Researcher: The target is an anti-anti-sigma regulatory factor from Sphingomonadales, and the binder is a nanobody.

Target sequence: MDMIILPPVIDRTTASALLSQLDQAISGKNDVVVEGRDVTRIGQAGLQLLLSAQLTAASRGVAMTVHASHAMQAAADLTGLTQTFSWVGDSHDQ

Starting nanobody: EVQLVESGGGLVKPGGSLRLSCAASGRTFSINAMAWFRQAPGKEREFVSAIGRIGTTYYADSVKGRFTISRDNAKNSLYLQMNSLRAEDTAVYYCAARRPLSYRLIASSFAYWGQGTLVTVSS

Structure prediction before any mutation:
Amino acid sequence: MDMIILPPVIDRTTASALLSQLDQAISGKNDVVVEGRDVTRIGQAGLQLLLSAQLTAASRGVAMTVHASHAMQAAADLTGLTQTFSWVGDSHDQ
Amino acid sequence: EVQLVESGGGLVKPGGSLRLSCAASGRTFSINAMAWFRQAPGKEREFVSAIGRIGTTYYADSVKGRFTISRDNAKNSLYLQMNSLRAEDTAVYYCAARRPLSYRLIASSFAYWGQGTLVTVSS
């Protein structure tokens, strides 16, 4: 299991650093957990980054679980991306 | 700058318990993710447990259900309660604080480390 803990604020700077680290984790042989429950603010670059990471993981057969905060879910709702993400909460493994 | 000092290690029999403490000084304790790592002789340093800024906890599978991480921001302290100890838990345990812009739970993501405290689990 390879775990990534998202920072509280995901802006362009943190999104760039996250991209390389997500790419490294997905290139490994282990499933990836993205822990986002601490996130209080996420911009469009961060949302696009997470979508791209999920698609890349899927294309490589890597299981990726994203634990989203309320702020992440709200940002996805406002941008119309909610149905595009396959995020999970603590009680939903499917 | 952050300084980290571990304590509470010692010799314990299999099935026993120990509580490790980490005293932190500096400004990063209350705003950073903190973690425990361990290193057995001849092995790489491995992740044990982490606690996030708002108290969310994470555990390596090998310790899940037996170890509990906690923090006390008023005392600038990090704790690891270790129950049901096994011989394979024998290692030097390190307290660590996260490097900026590093988000993976691997040793290279942590910039500040304590000196370590030895835990020996043996009959």

How does this design sit on the target?

Modeller: Every structure and every verdict on binding here comes from computation, with nothing measured. Numbering runs sequentially along each chain and follows no antibody scheme.

The binder's CDR3 pairs with a target strand, backbone to backbone: Tyr103 with target Ile5, and Leu105 with target Met3. Tyr103 also rests against target Pro7, Ala17 and Leu18, while Arg104 forms a salt bridge with target Asp2 and reaches the helical Gln21, Gln24 and Ala25. Binder Leu101 meets target Thr13 and Thr14. In CDR2, Ile54 and Thr56 engage the target's loop residue Asp38, and Tyr58 covers its strand residues Met3, Ile5 and Glu35.

Researcher: What does I54L+T56S do in CDR2?

Modeller: This mutant comes out ahead in the prediction and becomes the current lead. Leu54 keeps the contact with target Asp38 and also reaches target Pro8, while Ser56 preserves the hydrogen bond to Asp38. Binder Thr57 gains a backbone hydrogen bond to target Arg37. The loop may fit more closely without the beta-branched side chains, but neither replacement can be credited separately.

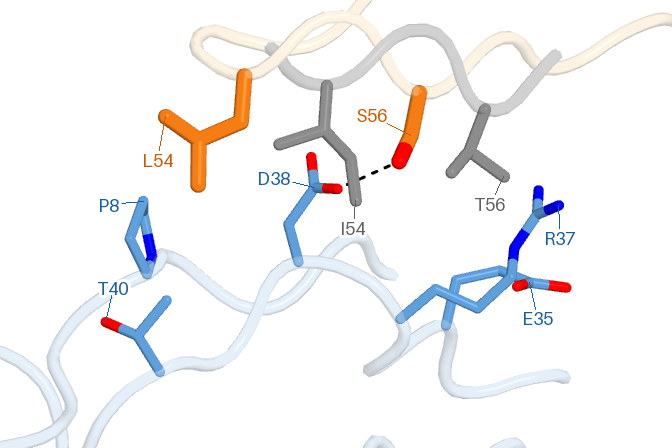
I54L+T56S, with old side chains in gray, new ones in orange, and target residues including Pro8, Arg37 and Asp38 in blue. Each close-up shows one of several predicted models, with close polar atoms joined by dashes; a bond that most other predictions lack is treated as absent in the text.

Researcher: And L101S+R104F in CDR3?

Modeller: The modelled interface deteriorates sharply, and the nanobody has no reliable placement. Serine offers less nonpolar surface than Leu101 presents to target Thr13 and Thr14. Phenylalanine cannot reproduce Arg104's salt bridge to target Asp2 or its hydrogen bond to Gln24. Either loss could be responsible.

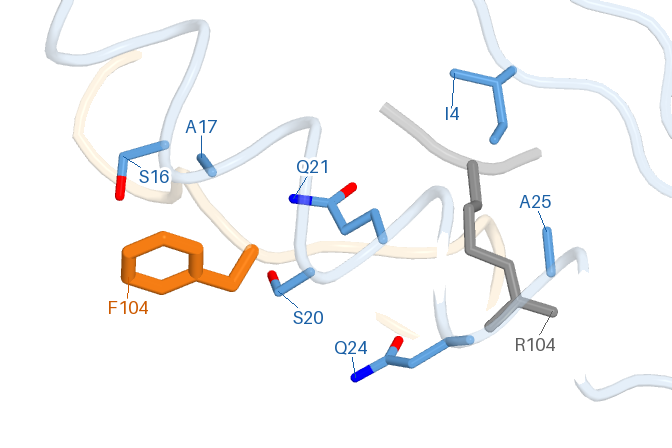
R104F laid onto the earlier design's pose, with target Ile4, Gln21, Gln24 and Ala25.

Researcher: How does Y58E fare?

Modeller: It falls far behind in the prediction, with no dependable pose. The binder's tyrosine lies over target Met3, Ile5 and Glu35. A glutamate would bring negative charge to those hydrophobic side chains and close to another carboxylate, which is plausibly a poor match.

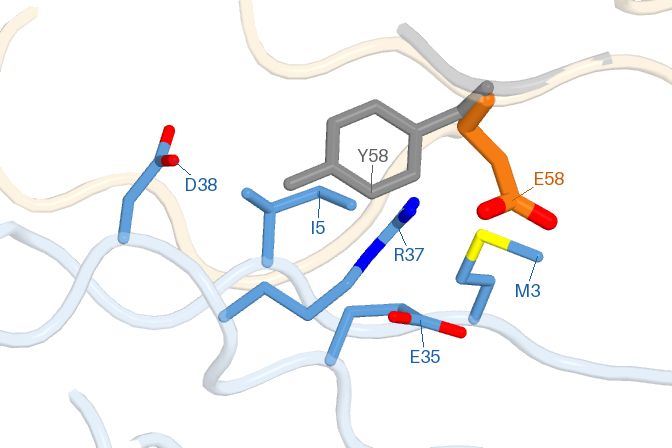
Y58E superimposed on the earlier design's pose, beside target Met3, Ile5 and Glu35.

Researcher: What about A33D, in CDR1?

Modeller: The modelled interface improves, so Asp33 joins the current lead. Neither alanine nor aspartate holds a steady target contact here. Elsewhere, binder Tyr58 gains a hydrogen bond to target Asp38, and binder Leu101 loses touch with target Thr13 and Thr14. The effect may be indirect, as these contacts do not clearly explain it.

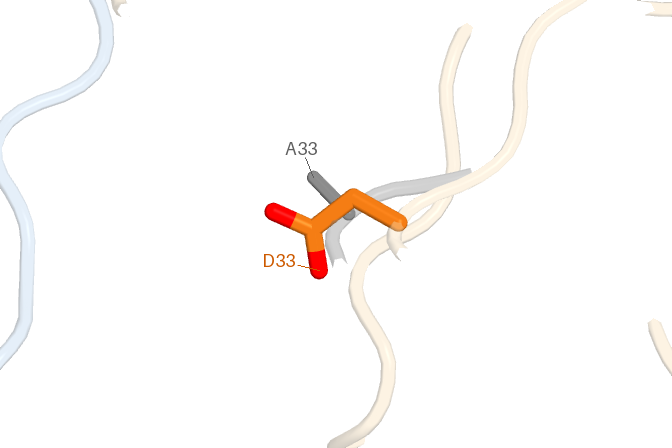
A33D, with no target residue near enough to be drawn.

Researcher: What happens with Y103H?

Modeller: It comes out far behind, and the predicted placement is uncertain. In the current lead, this CDR3 tyrosine nestles against target Pro7 and Leu18, with backbone hydrogen bonds to Ile5 and Gln21. Histidine is also aromatic, but its smaller, more polar ring probably fills that nonpolar patch less well.

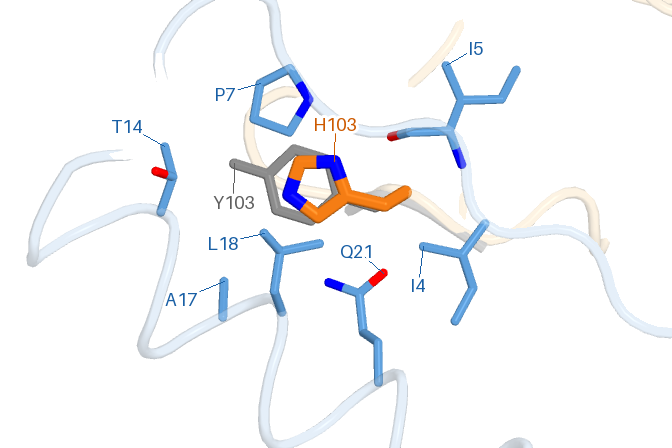
Y103H among target Ile5, Pro7, Leu18 and Gln21.

Researcher: Does S109E, further along CDR3, change anything?

Modeller: The modelled interface deteriorates greatly, leaving no trustworthy pose. Binder Ser109 has no persistent target contact, so no lost interaction accounts for this. A longer, charged side chain might disturb the loop's shape, though that is conjecture.

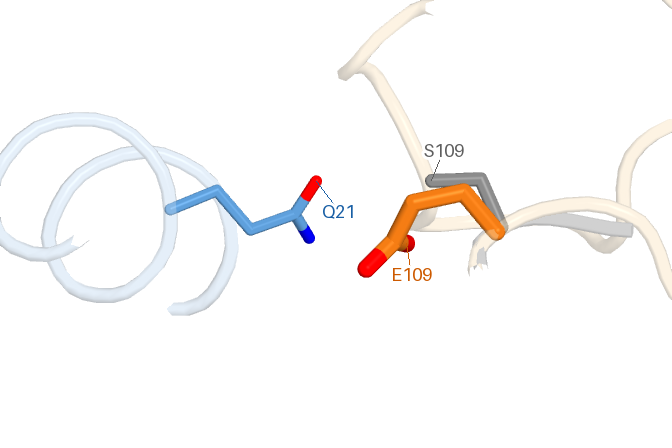
S109E shown with target Gln21.

Researcher: How about R104Q?

Modeller: The prediction puts it far behind the current lead. Gln104 still touches target Ile4 and Gln21 and keeps the backbone hydrogen bond to Gln21. Gone are the salt bridge to target Asp2, the hydrogen bond to Gln24 and the packing against Gln24 and Ala25. Arginine's charge and reach both seem useful for spanning strand and helix.

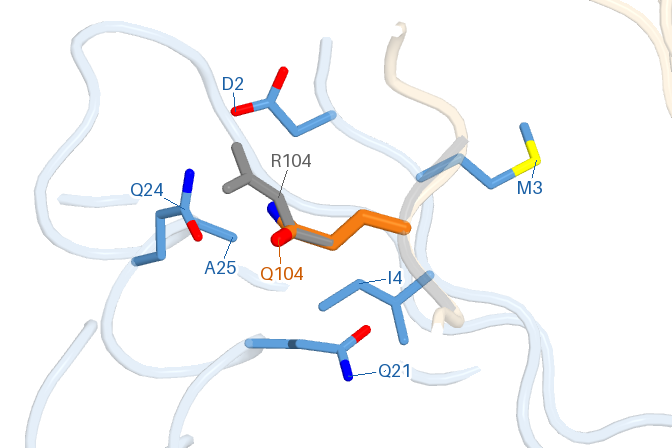
R104Q with target Asp2, Ile4, Gln21 and Gln24.

Researcher: And T57E, back in CDR2?

Modeller: It comes out about level in the prediction, and the current lead keeps threonine. Either residue makes the backbone hydrogen bond to target Arg37, and no salt bridge appears despite the opposite charges. Binder Tyr103 adds packing against target Gln21 without evident benefit. A contact made through the backbone may explain this tolerance.

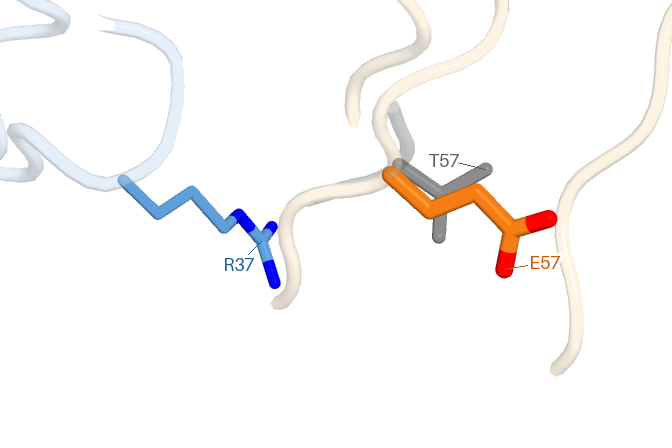
T57E next to target Arg37.

Researcher: What does I106F give?

Modeller: A large deterioration of the modelled interface. Ile106 in CDR3 only grazes target Asp2, whereas phenylalanine presses against it. Binder Arg53, Leu54 and Tyr103 gain contacts with target Pro8, Asp38 and Ala17 respectively, while binder Tyr58 loses its hydrogen bond to Asp38. A bulky nonpolar ring may be an awkward neighbour for the carboxylate that pairs with Arg104. Added contacts need not mean a better interface.

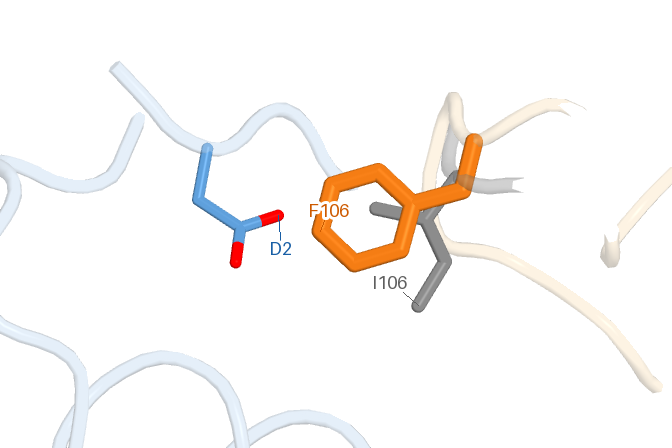
I106F alongside target Asp2.

Researcher: What about Y103Q+I106T?

Modeller: This mutant lands far behind, with no settled position in the prediction. Glutamine removes the ring that lies against target Pro7 and Leu18, and threonine makes position 106 smaller and more polar near target Asp2. The histidine result casts suspicion on position 103, but the two effects cannot be separated.

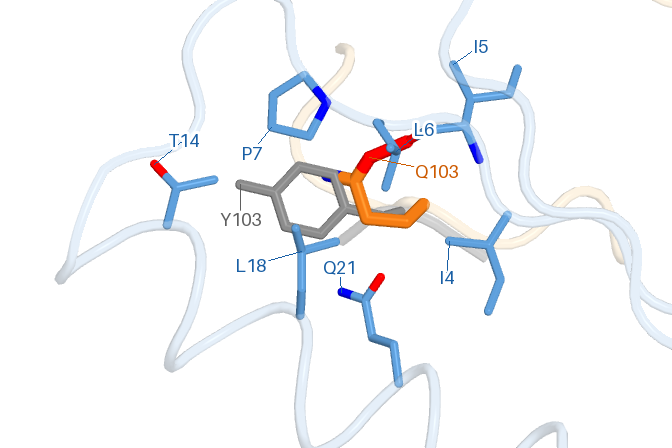
The Y103Q replacement with target Ile5, Pro7, Leu18 and Gln21.

Researcher: How does Y58W+R104N compare?

Modeller: The modelled interface deteriorates severely, and no convincing pose emerges. Tryptophan is bulkier than Tyr58 and lacks its hydroxyl, the likely partner of target Asp38. Asparagine is neutral and even shorter than the glutamine seen at binder position 104. That replacement could be enough by itself, so this says little about tryptophan.

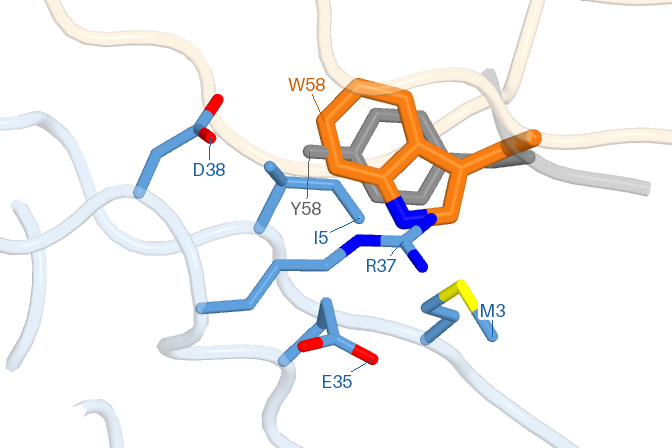
Y58W near target Met3, Ile5, Glu35 and Asp38.

Researcher: And Y58P+Y103Q?

Modeller: It trails far behind in the prediction. Pro58 still meets target Met3, Ile5 and Glu35, but loses Arg37 and the hydrogen bond to Asp38. Gln103 retains the backbone bonds and touches target Leu18 and Gln21, yet loses Pro7. Elsewhere, binder Phe47 reaches target Met3, binder Arg53 and Leu54 gain backbone bonds to target Asp38, and binder Thr57 loses its bond to target Arg37. Strand pairing alone appears insufficient, although proline may carry its own cost.

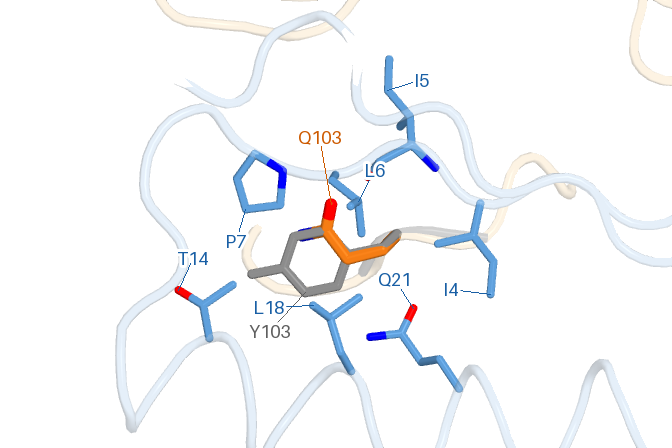
Y103Q surrounded by target Ile5, Pro7, Thr14, Leu18 and Gln21.

Researcher: What comes of S56R+Y103Q?

Modeller: Again the modelled interface deteriorates heavily, and the binder cannot be placed with confidence. Ser56 hydrogen-bonds to target Asp38. Arginine could in principle pair with that acid, but may be too long for the space. Since the Tyr103 ring is also gone, arginine's own effect stays unknown.

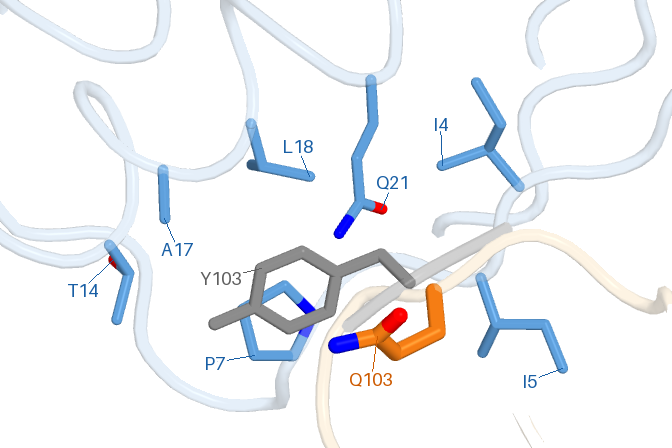
Y103Q with target Pro7, Ala17, Leu18 and Gln21.

Researcher: And Y103D alone?

Modeller: It comes out far behind, without a credible predicted pose. Aspartate is short and charged, so it would probably leave target Pro7 and Leu18 poorly covered while paying a price for shedding water beside them.

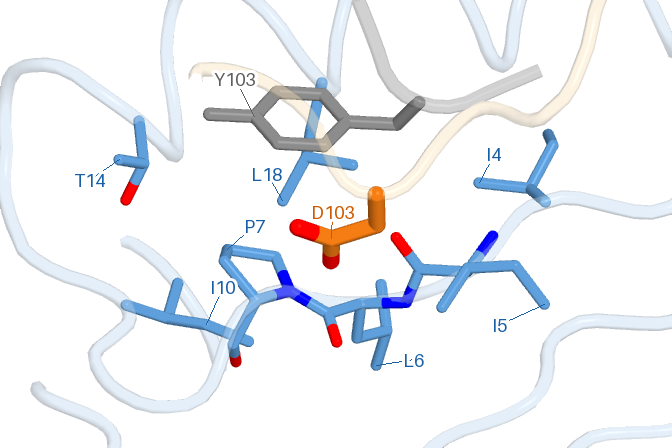
Y103D overlaid on the earlier design's pose, with target Ile5, Pro7, Ile10 and Leu18.

Researcher: How does Y58V do?

Modeller: It comes out ahead in the prediction and becomes the current lead. Valine keeps target Met3 and Glu35 while giving up Ile5, Arg37 and the hydrogen bond to Asp38. The binder's framework Phe47 now meets Met3, and its Arg53 meets target Pro8. The gain comes despite binder Asp33 sitting near the like-charged Asp38 and binder Arg104 losing target Ala25. A compact nonpolar side chain may let this face settle closer, which fits the poor result with glutamate. Proline is compact too, but its effect is confounded by Y103Q.

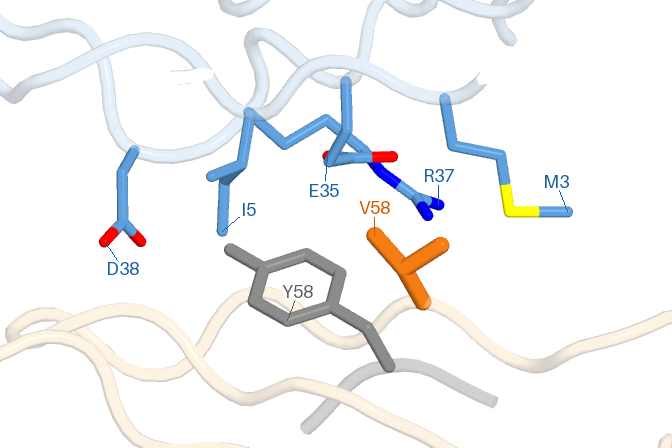
Y58V with target Met3, Ile5, Glu35, Arg37 and Asp38.

Researcher: What does R53G do?

Modeller: The modelled interface is essentially unchanged, and Arg53 stays. Glycine loses the contact with target Pro8 but keeps the backbone hydrogen bond to Asp38, suggesting that this CDR2 side chain contributes little.

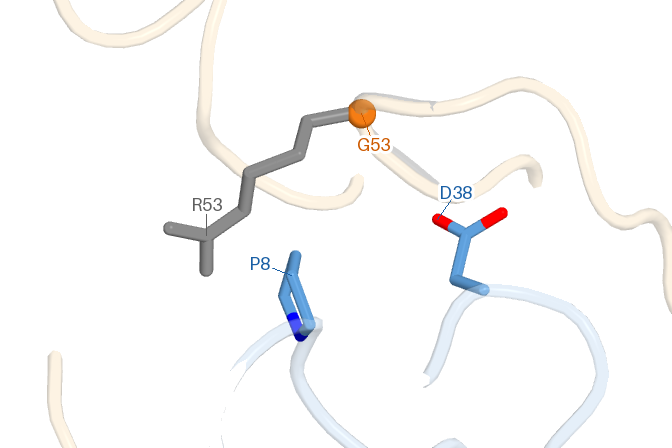
R53G beside target Pro8 and Asp38.

Researcher: What about Y103L?

Modeller: The mutant drops far behind in the prediction. Leucine preserves the backbone bonds to target Ile5 and Gln21 and lies against Leu18 and Gln21, but misses Pro7 and Thr14, which tyrosine reaches in the current lead. Binder Arg53 picks up target Pro7, while binder Arg104 loses its packing against Gln24. Hydrophobicity alone seems insufficient, and the site probably favors tyrosine's long, flat shape.

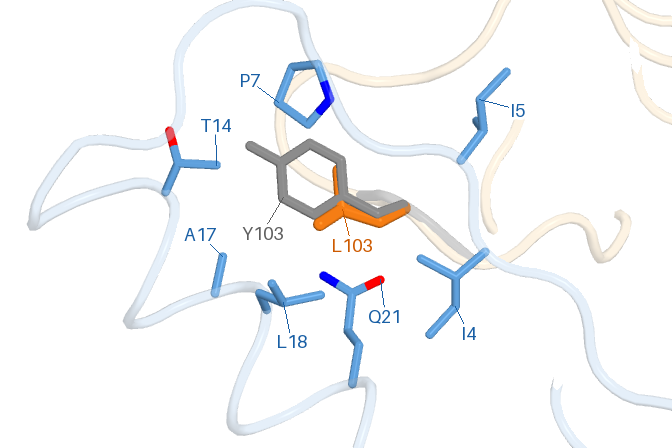
Y103L amid target Pro7, Thr14, Leu18 and Gln21.

Researcher: And R98L, at the base of CDR3?

Modeller: The modelled interface improves, and the replacement is kept. Both arginine and leucine merely brush target Ile5. Further along the loop, Leu101 gains contact with target Thr14, and Tyr103 with target Ala17. Leucine may help CDR3 settle against the helix, since its own contact explains little.

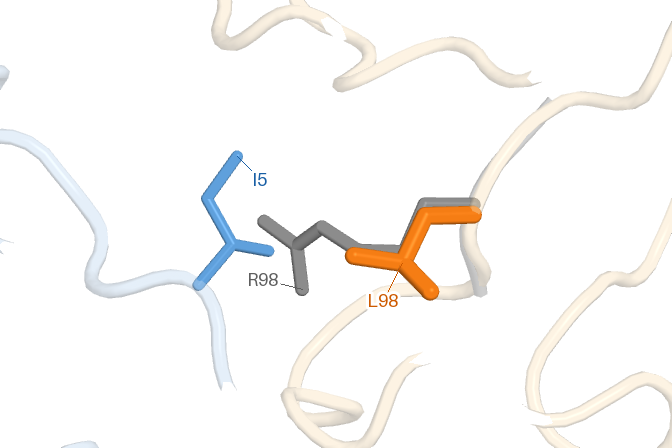
R98L shown with target Ile5.

Researcher: Which design is best overall?

Modeller: The one carrying A33D+I54L+T56S+Y58V+R98L. It comes out far ahead of the starting design, with a confidently predicted interface.

Its sequence: EVQLVESGGGLVKPGGSLRLSCAASGRTFSINDMAWFRQAPGKEREFVSAIGRLGSTVYADSVKGRFTISRDNAKNSLYLQMNSLRAEDTAVYYCAALRPLSYRLIASSFAYWGQGTLVTVSS

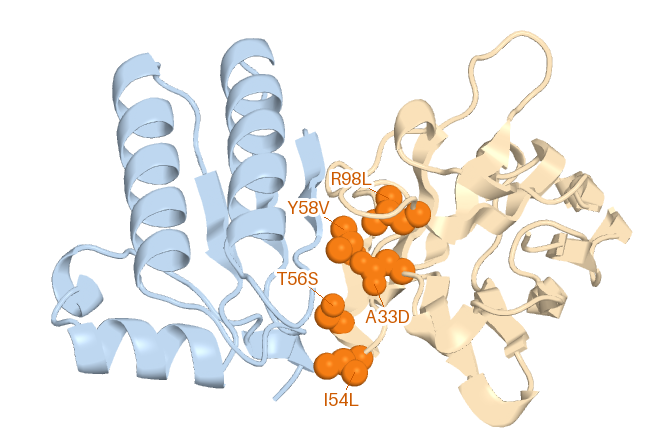
The whole final complex, with the target in pale blue, the binder in pale orange and the side chains that differ from the start as orange spheres.

Researcher: So what does this target want from a binder?

Modeller: The predictions favor a CDR3 that pairs with the backbone of target Met3 and Ile5, through binder Leu105 and Tyr103. They favor tyrosine at 103 to cover target Pro7, Ala17 and Leu18, and arginine at 104 to pair with target Asp2 while reaching the helix, where binder Leu101 also rests. In CDR2, they favor Leu54 and Ser56 together around target Asp38, supported by backbone hydrogen bonds, and a compact nonpolar valine at 58 against target Met3. Binder Asp33 and Leu98 appear to help indirectly, while positions 53 and 57 tolerate the replacements seen.

The predictions argue against smaller or more polar residues at binder position 103, a shorter neutral one at 104, glutamate at 58 or 109, and phenylalanine at 106 beside target Asp2.